# Fitting an antibody Fv to a halobacterial DUF433 protein

This site asks a binder to solve two chemical problems at once. Its helices place greasy methionine and isoleucine side chains among charged ones, while its loops offer backbone groups that need hydrogen-bond partners once water is displaced.

The target is a DUF433 domain-containing protein from Halobacteria: MFGNARILLNHLNNKYGIVMVRVVETEGVLGGKPRIKGTRVSAEQVYEMYRQKDMSPTEIAEILPSVDLEGVESAIMYEQSC

The starting Fv is: VH: QVQLQESGAELVRPGASVKLSCKASGYDLDDLLMNWVKQRPGQGLEWIGNIDLGNGKTNYNQKFKDKATLTVDKSSNTAYIQLSSPTSEDSAVYYCTRDNNYLDYWGQGTTLTVSA VL: DIQLTQSPALMSASPGEKVTMTCSASSSVYYVYWYQQKPRSSPKPWIYLTSNLVSGVPARFSGSGSGTSYSLTISSMEAEDAATYYCQQVSGGRLTFGGGTKLELK

Predicted complex (target, then binder):
Amino acid sequence: MFGNARILLNHLNNKYGIVMVRVVETEGVLGGKPRIKGTRVSAEQVYEMYRQKDMSPTEIAEILPSVDLEGVESAIMYEQSC
Amino acid sequence: QVQLQESGAELVRPGASVKLSCKASGYDLDDLLMNWVKQRPGQGLEWIGNIDLGNGKTNYNQKFKDKATLTVDKSSNTAYIQLSSPTSEDSAVYYCTRDNNYLDYWGQGTTLTVSA
Amino acid sequence: DIQLTQSPALMSASPGEKVTMTCSASSSVYYVYWYQQKPRSSPKPWIYLTSNLVSGVPARFSGSGSGTSYSLTISSMEAEDAATYYCQQVSGGRLTFGGGTKLELK
């Protein structure tokens, strides 16, 4: 059940080329939490910065220099779709 | 497992340019920023700048802009810091450290001694 | 650039004592990070985004603060906690460190 939902999500991301392709889940990385691909920055962390600290996506990318603006936007969209 | 292996200790004369290296390796290594940090004996940490291992773009602390040059060899995942016209003020331990949400992995440090 | 001032520069604590050290920023920042360094060793990440413990950091550690005022607290000092602690911030893609607080075992 768990794996089927993720396979579908990954398929839709690939088919439409949407920004959410930048968010992945990997067993053993951040306990499997959704994260920006290539980093240890969770989507949840980015969304908390966006919603609770009222930071713009540009401001978030400026204080997380290992993440670019597209990755930040992907993380925000991922959390909004949940 | 991520590892940052720095070059060995250096003893140089004033004015003799020196280049230190930091080789990155590991299974979860992606394009990330490599930071360089200076620590003089008995003193605190000072950020020098960073370089993107993937595209070579640099960002410098203004204090070090005329002292340090950061470069990368993408094929070997090795970052370099070159110090121009070293003086005794440049004697320090130089750390490379990876930025991934925070400075998560640190090299062992390279001790640079600039003789009088 | 934003300056970080750590206080006190040097402090001592006996086992079991509560320890609090501070990090003050010259202007408001969104987050502060903390690093632990022991003699002849590289710094270790300790607390990120003000209050999140890095994996493996003992639960007796906590971080708090906002704006220009941040702190690291150890609820009950252990001998192994003796070290120098550095705060750090990121603003405009640029990093700055505080001067450090050296914590000694009394």

All structures here are predictions, and each effect on binding is judged from their computed interface scores rather than measured. Numbering runs sequentially along each chain, without a standard antibody scheme. Each step is compared with the reference, the best design so far.

## Step 1: Light-chain Tyr30→Arg

Q: Light-chain Tyr30, in CDR-L1, lies against target Met55 and Glu59 and hydrogen-bonds to the glutamate. What happens when arginine replaces it?

A: Predicted affinity falls sharply, and the starting design remains the reference. The variant cannot be placed reliably, so its contacts are unknown. A charge complementary to the glutamate apparently cannot replace a ring tipped with a hydroxyl.

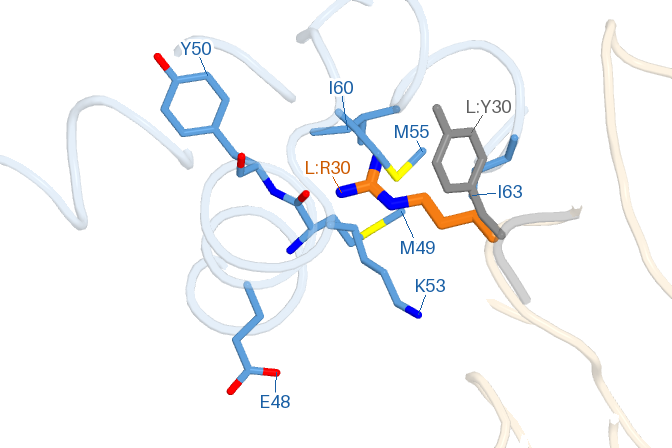
Light-chain Tyr30→Arg is overlaid on the earlier pose, with the old side chain gray, the new one orange, and target residues including Met49, Lys53 and Met55 blue. Dashes in these pictures mark polar contacts in a single prediction; the text follows the consensus of the predictions, so the two can differ.

## Step 2: Light-chain Tyr31→Ile

Q: Next along CDR-L1, light-chain Tyr31 rests against target Met49, Lys53 and Ile63. How does isoleucine compare?

A: It is far inferior by the score and is dropped. No dependable pose emerges. Isoleucine is hydrophobic, but its short, branched shape may be unable to span these helical residues as a flat ring does.

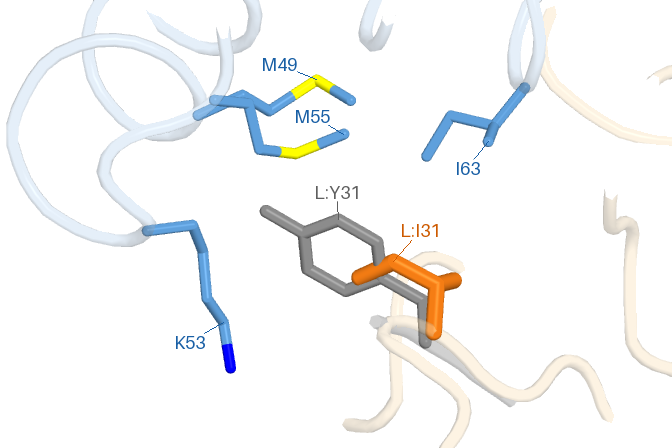
Light-chain Tyr31→Ile is overlaid on the earlier pose beside target Met49, Lys53, Met55 and Ile63.

## Step 3: Heavy-chain Asp99→Gln

Q: Heavy-chain Asp99, in CDR-H3, touches target Pro65. What does the longer, neutral glutamine do here?

A: It is predicted to diminish binding, so aspartate stays. The variant's placement is uncertain, and the proline contact alone does not explain the loss. Aspartate may help shape its own loop.

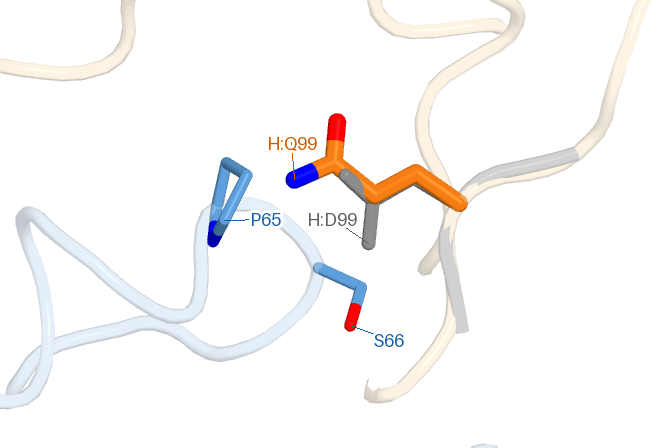
Heavy-chain Asp99→Gln is overlaid on the earlier pose near target Pro65 and Ser66.

## Step 4: Heavy-chain Asn100→Asp

Q: Heavy-chain Asn100, also in CDR-H3, meets target Thr39 and Arg40 and hydrogen-bonds to the arginine's backbone. What follows from changing it to aspartate?

A: Predicted affinity rises, making this the reference. Aspartate keeps the Thr39 contact and the backbone bond and adds a hydrogen bond to target Ser66. Packing against Arg40 is lost, as is the contact between heavy-chain Asp30 and target Gly38. The gain may come from the new bond or from negative charge near the arginine, though no salt bridge appears.

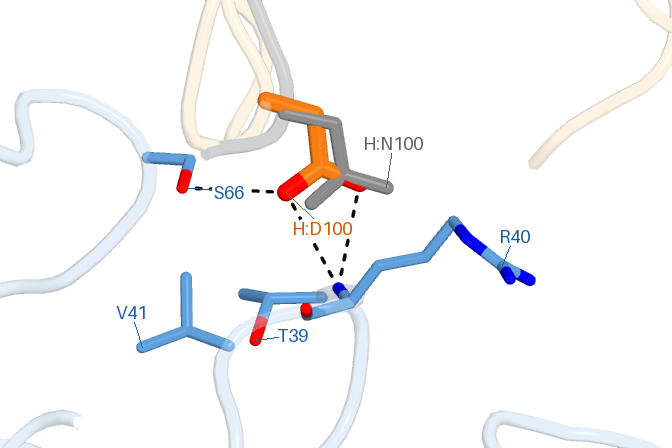
Heavy-chain Asn100→Asp is shown with target Thr39, Arg40, Val41 and Ser66.

## Step 5: Heavy-chain Asp99→Pro and light-chain Tyr30→Trp

Q: Heavy-chain Asp99 adjoins target Pro65, while light-chain Tyr30 engages target Met55 and Glu59. How do proline and tryptophan, respectively, fare in their places?

A: The pair is predicted to be very harmful and is discarded. No trustworthy complex results. Proline could distort CDR-H3, and tryptophan lacks the hydroxyl suited to the glutamate, but their effects cannot be separated.

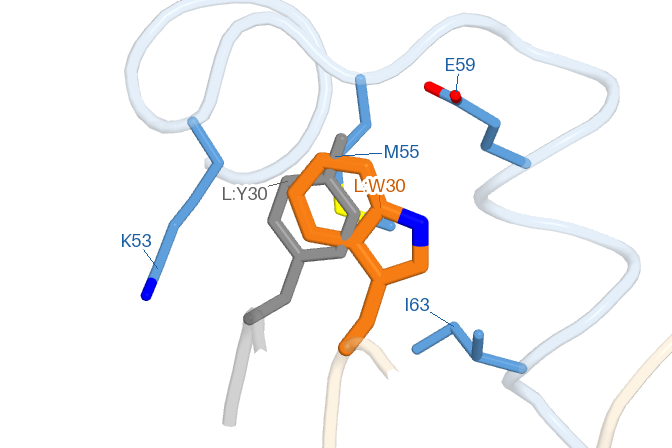
Light-chain Tyr30→Trp is shown with target Lys53, Met55, Glu59 and Ile63.

## Step 6: Heavy-chain Asp99→Tyr

Q: Aromatic rings often stack on proline. What if heavy-chain Asp99, beside target Pro65, becomes tyrosine?

A: Predicted affinity falls steeply, leaving the reference unchanged. The binding arrangement is unresolved. Together with the glutamine result, this suggests that the position has little spare room or depends on its carboxylate.

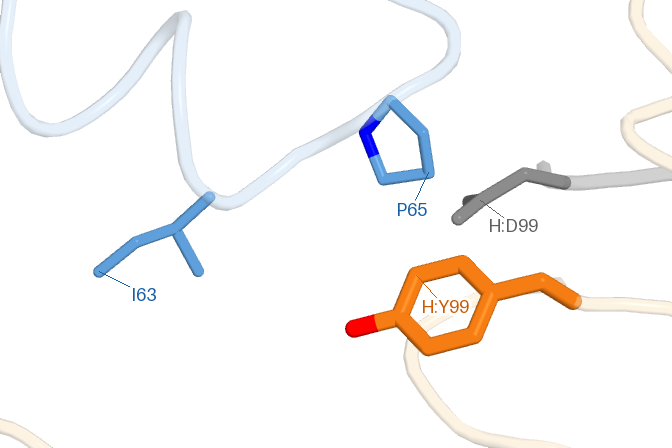
Heavy-chain Asp99→Tyr appears near target Ile63 and Pro65.

## Step 7: Heavy-chain Leu33→His and light-chain Tyr31→Trp

Q: Heavy-chain Leu33, in CDR-H1, leans on target Pro65, and light-chain Tyr31 covers target Met49, Lys53 and Ile63. What comes of histidine at the first and tryptophan at the second?

A: Together they are predicted to diminish binding greatly, and neither is kept. The modelled complex is too uncertain to read. Added polarity against the proline, added bulk against the helices, or both could be responsible.

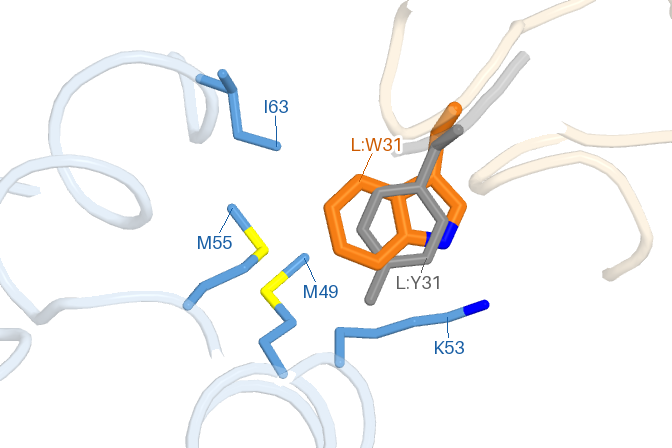
Light-chain Tyr31→Trp appears with target Met49, Lys53, Met55 and Ile63.

## Step 8: Light-chain Gly93→Arg

Q: In the reference, light-chain Gly93 of CDR-L3 only grazes target Glu62. What is the effect of arginine here?

A: The substitution is predicted to boost binding and joins the reference. Arginine hydrogen-bonds to the backbone of target Ala61, Pro65 and Val67, lies along Glu62 and Pro65, and forms a main-chain hydrogen bond with Glu62. Its guanidinium probably suits the carbonyls exposed where the helix gives way to a loop.

Elsewhere, heavy-chain Asn101 gains a backbone hydrogen bond to target Ser66, light-chain Leu49 reaches target Met49, and light-chain Val90 reaches target Pro65. Heavy-chain Asp100 loses its bond to target Ser66, and light-chain Tyr30 loses its packing against target Glu59 while keeping the hydrogen bond.

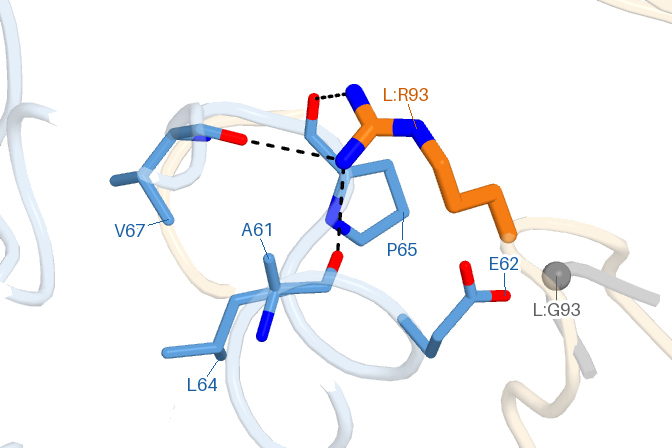
Light-chain Gly93→Arg is shown with target Ala61, Glu62, Leu64, Pro65 and Val67.

## Step 9: Light-chain Tyr48→Leu

Q: Light-chain Tyr48 is a framework residue in marginal contact with target Gln45. Does changing it to leucine matter?

A: By the score the variant is far inferior, so tyrosine stays. No reliable pose is found, and so faint a contact does not explain the loss. The ring may support the neighbouring binding loops.

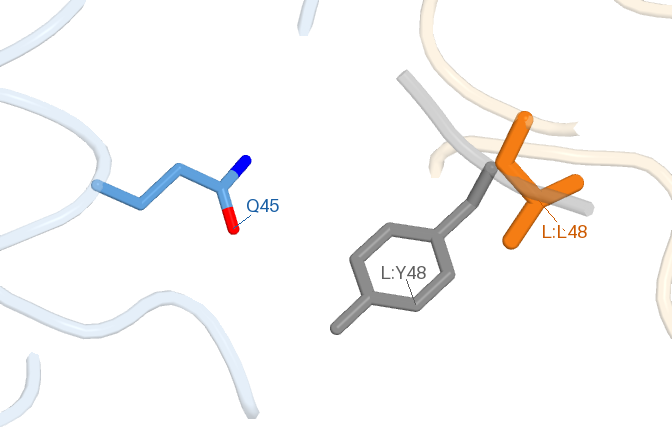
Light-chain Tyr48→Leu is shown beside target Gln45.

## Step 10: Heavy-chain Asp99→Tyr and light-chain Tyr30→Phe

Q: Heavy-chain Asp99 now just brushes target Pro65 and Ser66. Light-chain Tyr30 touches target Met55 and hydrogen-bonds to Glu59. What if they become tyrosine and phenylalanine, respectively?

A: There is a large fall in predicted affinity, and the reference stands. The new contacts cannot be established. Phenylalanine lacks the hydrogen-bonding hydroxyl, but the heavy-chain substitution was already very costly alone in step 6, so the hydroxyl's worth remains unknown.

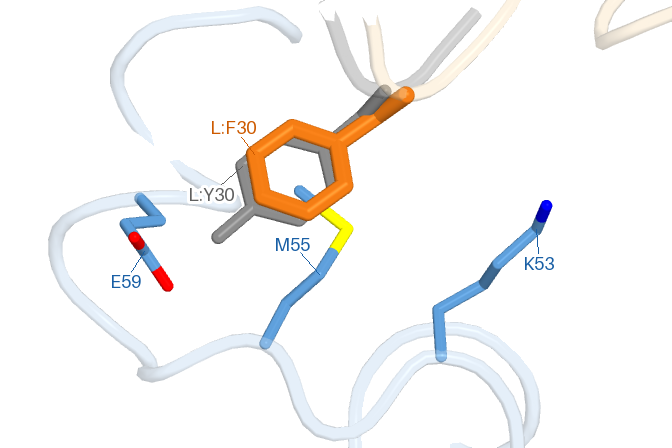
Light-chain Tyr30→Phe appears with target Lys53, Met55 and Glu59.

## Step 11: Heavy-chain Asp100→Ile and light-chain Tyr31→Ser

Q: Heavy-chain Asp100 currently sits against target Thr39 and Arg40, bonding to the latter's backbone. Light-chain Tyr31 still spans target Met49, Lys53 and Ile63. How does the design respond to isoleucine and serine in their respective places?

A: The combination is predicted to be severely harmful and is set aside. It yields no convincing pose. Isoleucine's side chain cannot hydrogen-bond and serine offers little packing surface, so either could account for the loss.

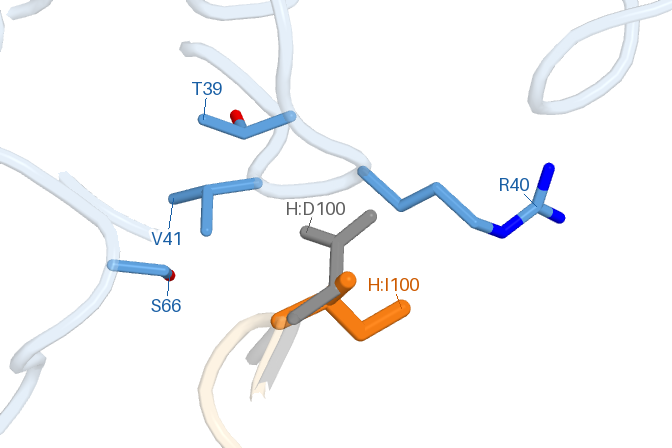
Heavy-chain Asp100→Ile is overlaid on the earlier pose with target Thr39, Arg40, Val41 and Ser66.

## Step 12: Heavy-chain Asp31→Ser and light-chain Gly92→Asn

Q: Heavy-chain Asp31, in CDR-H1, has no consistent target contact, while light-chain Gly92, in CDR-L3, shares a main-chain hydrogen bond with target Glu62. What happens with serine at the first and asparagine at the second?

A: Predicted affinity rises, and both enter the reference. Heavy-chain Ser31 bonds backbone to backbone with target Gly38, whereas light-chain Asn92 only skims Glu62. A small, uncharged residue may let CDR-H1 settle against the target loop, though neither substitution can be credited alone.

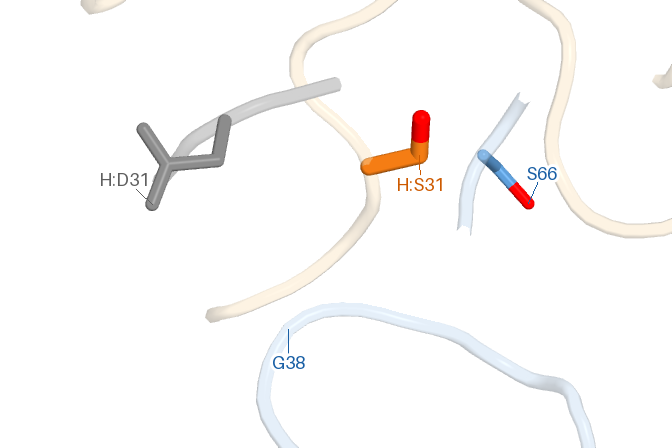
Heavy-chain Asp31→Ser is shown near target Gly38 and Ser66, with the earlier binder overlaid on the new pose.

## Step 13: Light-chain Arg93→Ile

Q: Light-chain Arg93 hydrogen-bonds to the backbone of target Ala61, Glu62, Pro65 and Val67 and lies along Glu62 and Pro65. How does isoleucine perform there?

A: It is inferior by the score, so arginine is retained. Isoleucine preserves the packing and the main-chain bond to Glu62, but the arginine's other bonds vanish. Heavy-chain Leu33 and Asp99 gain backbone hydrogen bonds to target Ser66, and Asp99 closes on target Pro65, without making up the difference. Arginine's polar tip therefore seems to matter beyond filling space.

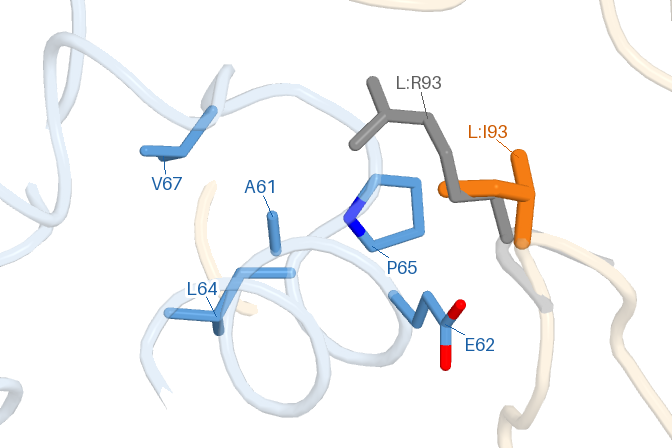
Light-chain Arg93→Ile appears with target Ala61, Glu62, Leu64, Pro65 and Val67.

## Step 14: Heavy-chain Asn101→Leu and light-chain Tyr31→Ala

Q: Heavy-chain Asn101, in CDR-H3, contacts target Val41 and hydrogen-bonds to Gln45. Light-chain Tyr31 covers target Met49, Lys53 and Ile63. What results when the asparagine becomes leucine and the tyrosine alanine?

A: The pair is predicted to diminish binding drastically and is not carried forward. Its pose is indeterminate. Leucine gives up an amide and alanine a whole ring, and either loss might be decisive.

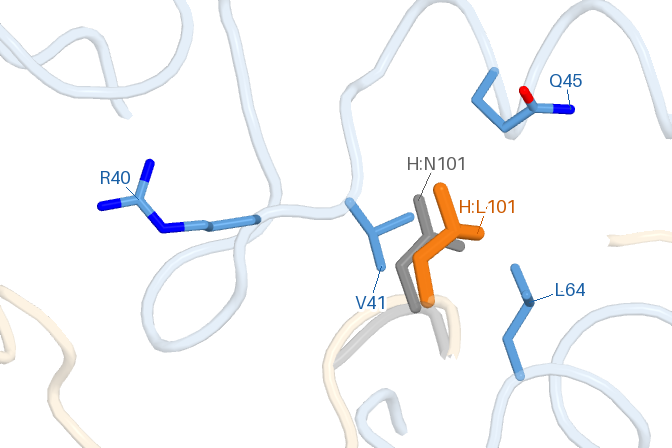
Heavy-chain Asn101→Leu is shown with target Arg40, Val41, Gln45 and Leu64.

## Step 15: Heavy-chain Met34→Leu

Q: Heavy-chain Met34 belongs to CDR-H1 but makes no lasting contact with the target. What does leucine change?

A: The substitution is predicted to be harmless but brings no clear gain, so the reference keeps methionine. Leucine also stays clear of the target. This position probably faces into the antibody, where either hydrophobic side chain serves.

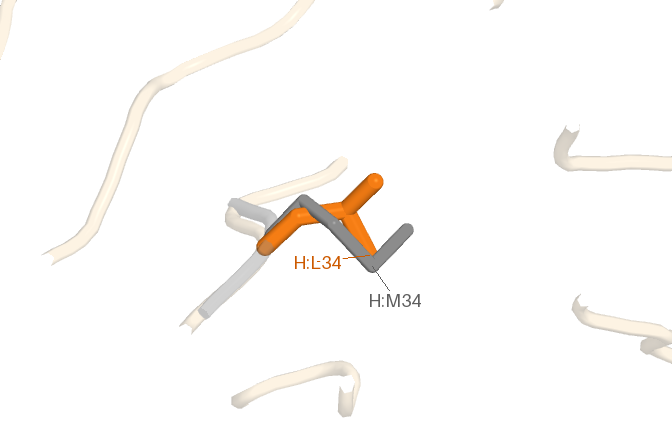
Heavy-chain Met34→Leu is shown with no target residue near enough to draw.

## Step 16: Heavy-chain Ser31→Asp and light-chain Tyr30→Lys

Q: Heavy-chain Ser31 has a main-chain bond with target Gly38, and light-chain Tyr30 touches target Met55 while bonding to Glu59. What if the serine returns to aspartate and the tyrosine becomes lysine?

A: Predicted affinity falls a long way, and both substitutions are rejected. The Gly38 bond disappears, lysine keeps the Met55 contact without bonding to Glu59, and light-chain Leu49 parts from target Met49. The blame cannot be divided, but as in step 1, positive charge seems a poor replacement for this tyrosine.

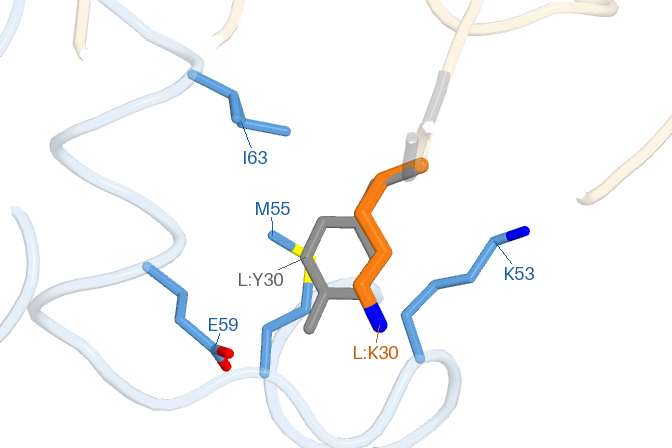
Light-chain Tyr30→Lys appears with target Lys53, Met55, Glu59 and Ile63.

## The final design

The best design is the reference from step 12, carrying heavy-chain Asp31→Ser and Asn100→Asp with light-chain Gly92→Asn and Gly93→Arg. It is far superior to the start by the score, and its interface is predicted with confidence.

Its sequence is: VH: QVQLQESGAELVRPGASVKLSCKASGYDLDSLLMNWVKQRPGQGLEWIGNIDLGNGKTNYNQKFKDKATLTVDKSSNTAYIQLSSPTSEDSAVYYCTRDDNYLDYWGQGTTLTVSA VL: DIQLTQSPALMSASPGEKVTMTCSASSSVYYVYWYQQKPRSSPKPWIYLTSNLVSGVPARFSGSGSGTSYSLTISSMEAEDAATYYCQQVSNRRLTFGGGTKLELK

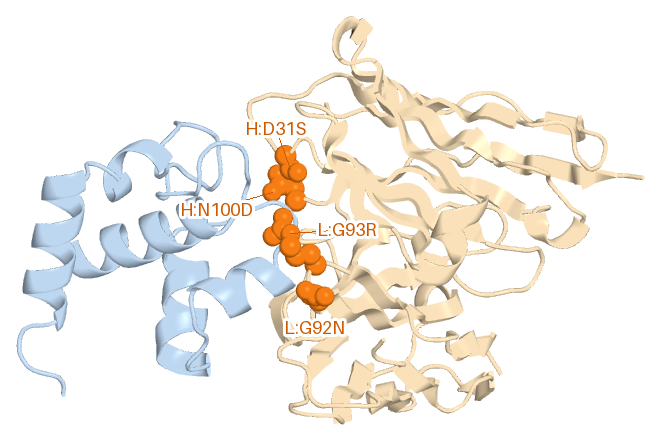
The whole final complex shows the target in pale blue, the binder in pale orange, and side chains that differ from the start as orange spheres.

## What this target wants from a binder

Along the target's loops and the adjoining helix end, the predictions favor hydrogen bonds to exposed backbone. Light-chain position 93 suits a long donor, arginine, that reaches target Ala61, Pro65 and Val67. Heavy-chain position 100 suits aspartate beside target Thr39 and Arg40. Less firmly, since they changed only in pairs, a small neutral residue fits heavy-chain position 31 by target Gly38, and an amide fits heavy-chain position 101 by target Gln45.

On the helices, the predictions favor keeping light-chain Tyr30 against target Met55 and Glu59, and light-chain Tyr31 across target Met49, Lys53 and Ile63. Heavy-chain Leu33 and light-chain Val90 give nonpolar cover to target Pro65, as light-chain Leu49 does to target Met49.

The changes to avoid are a positive side chain at light-chain position 30, a smaller one at light-chain position 31, and a larger one in place of heavy-chain Asp99. That aspartate and light-chain Tyr48 have little contact with the target, yet replacing either is predicted to be costly, so a sparse contact is no sign that a position is free to change.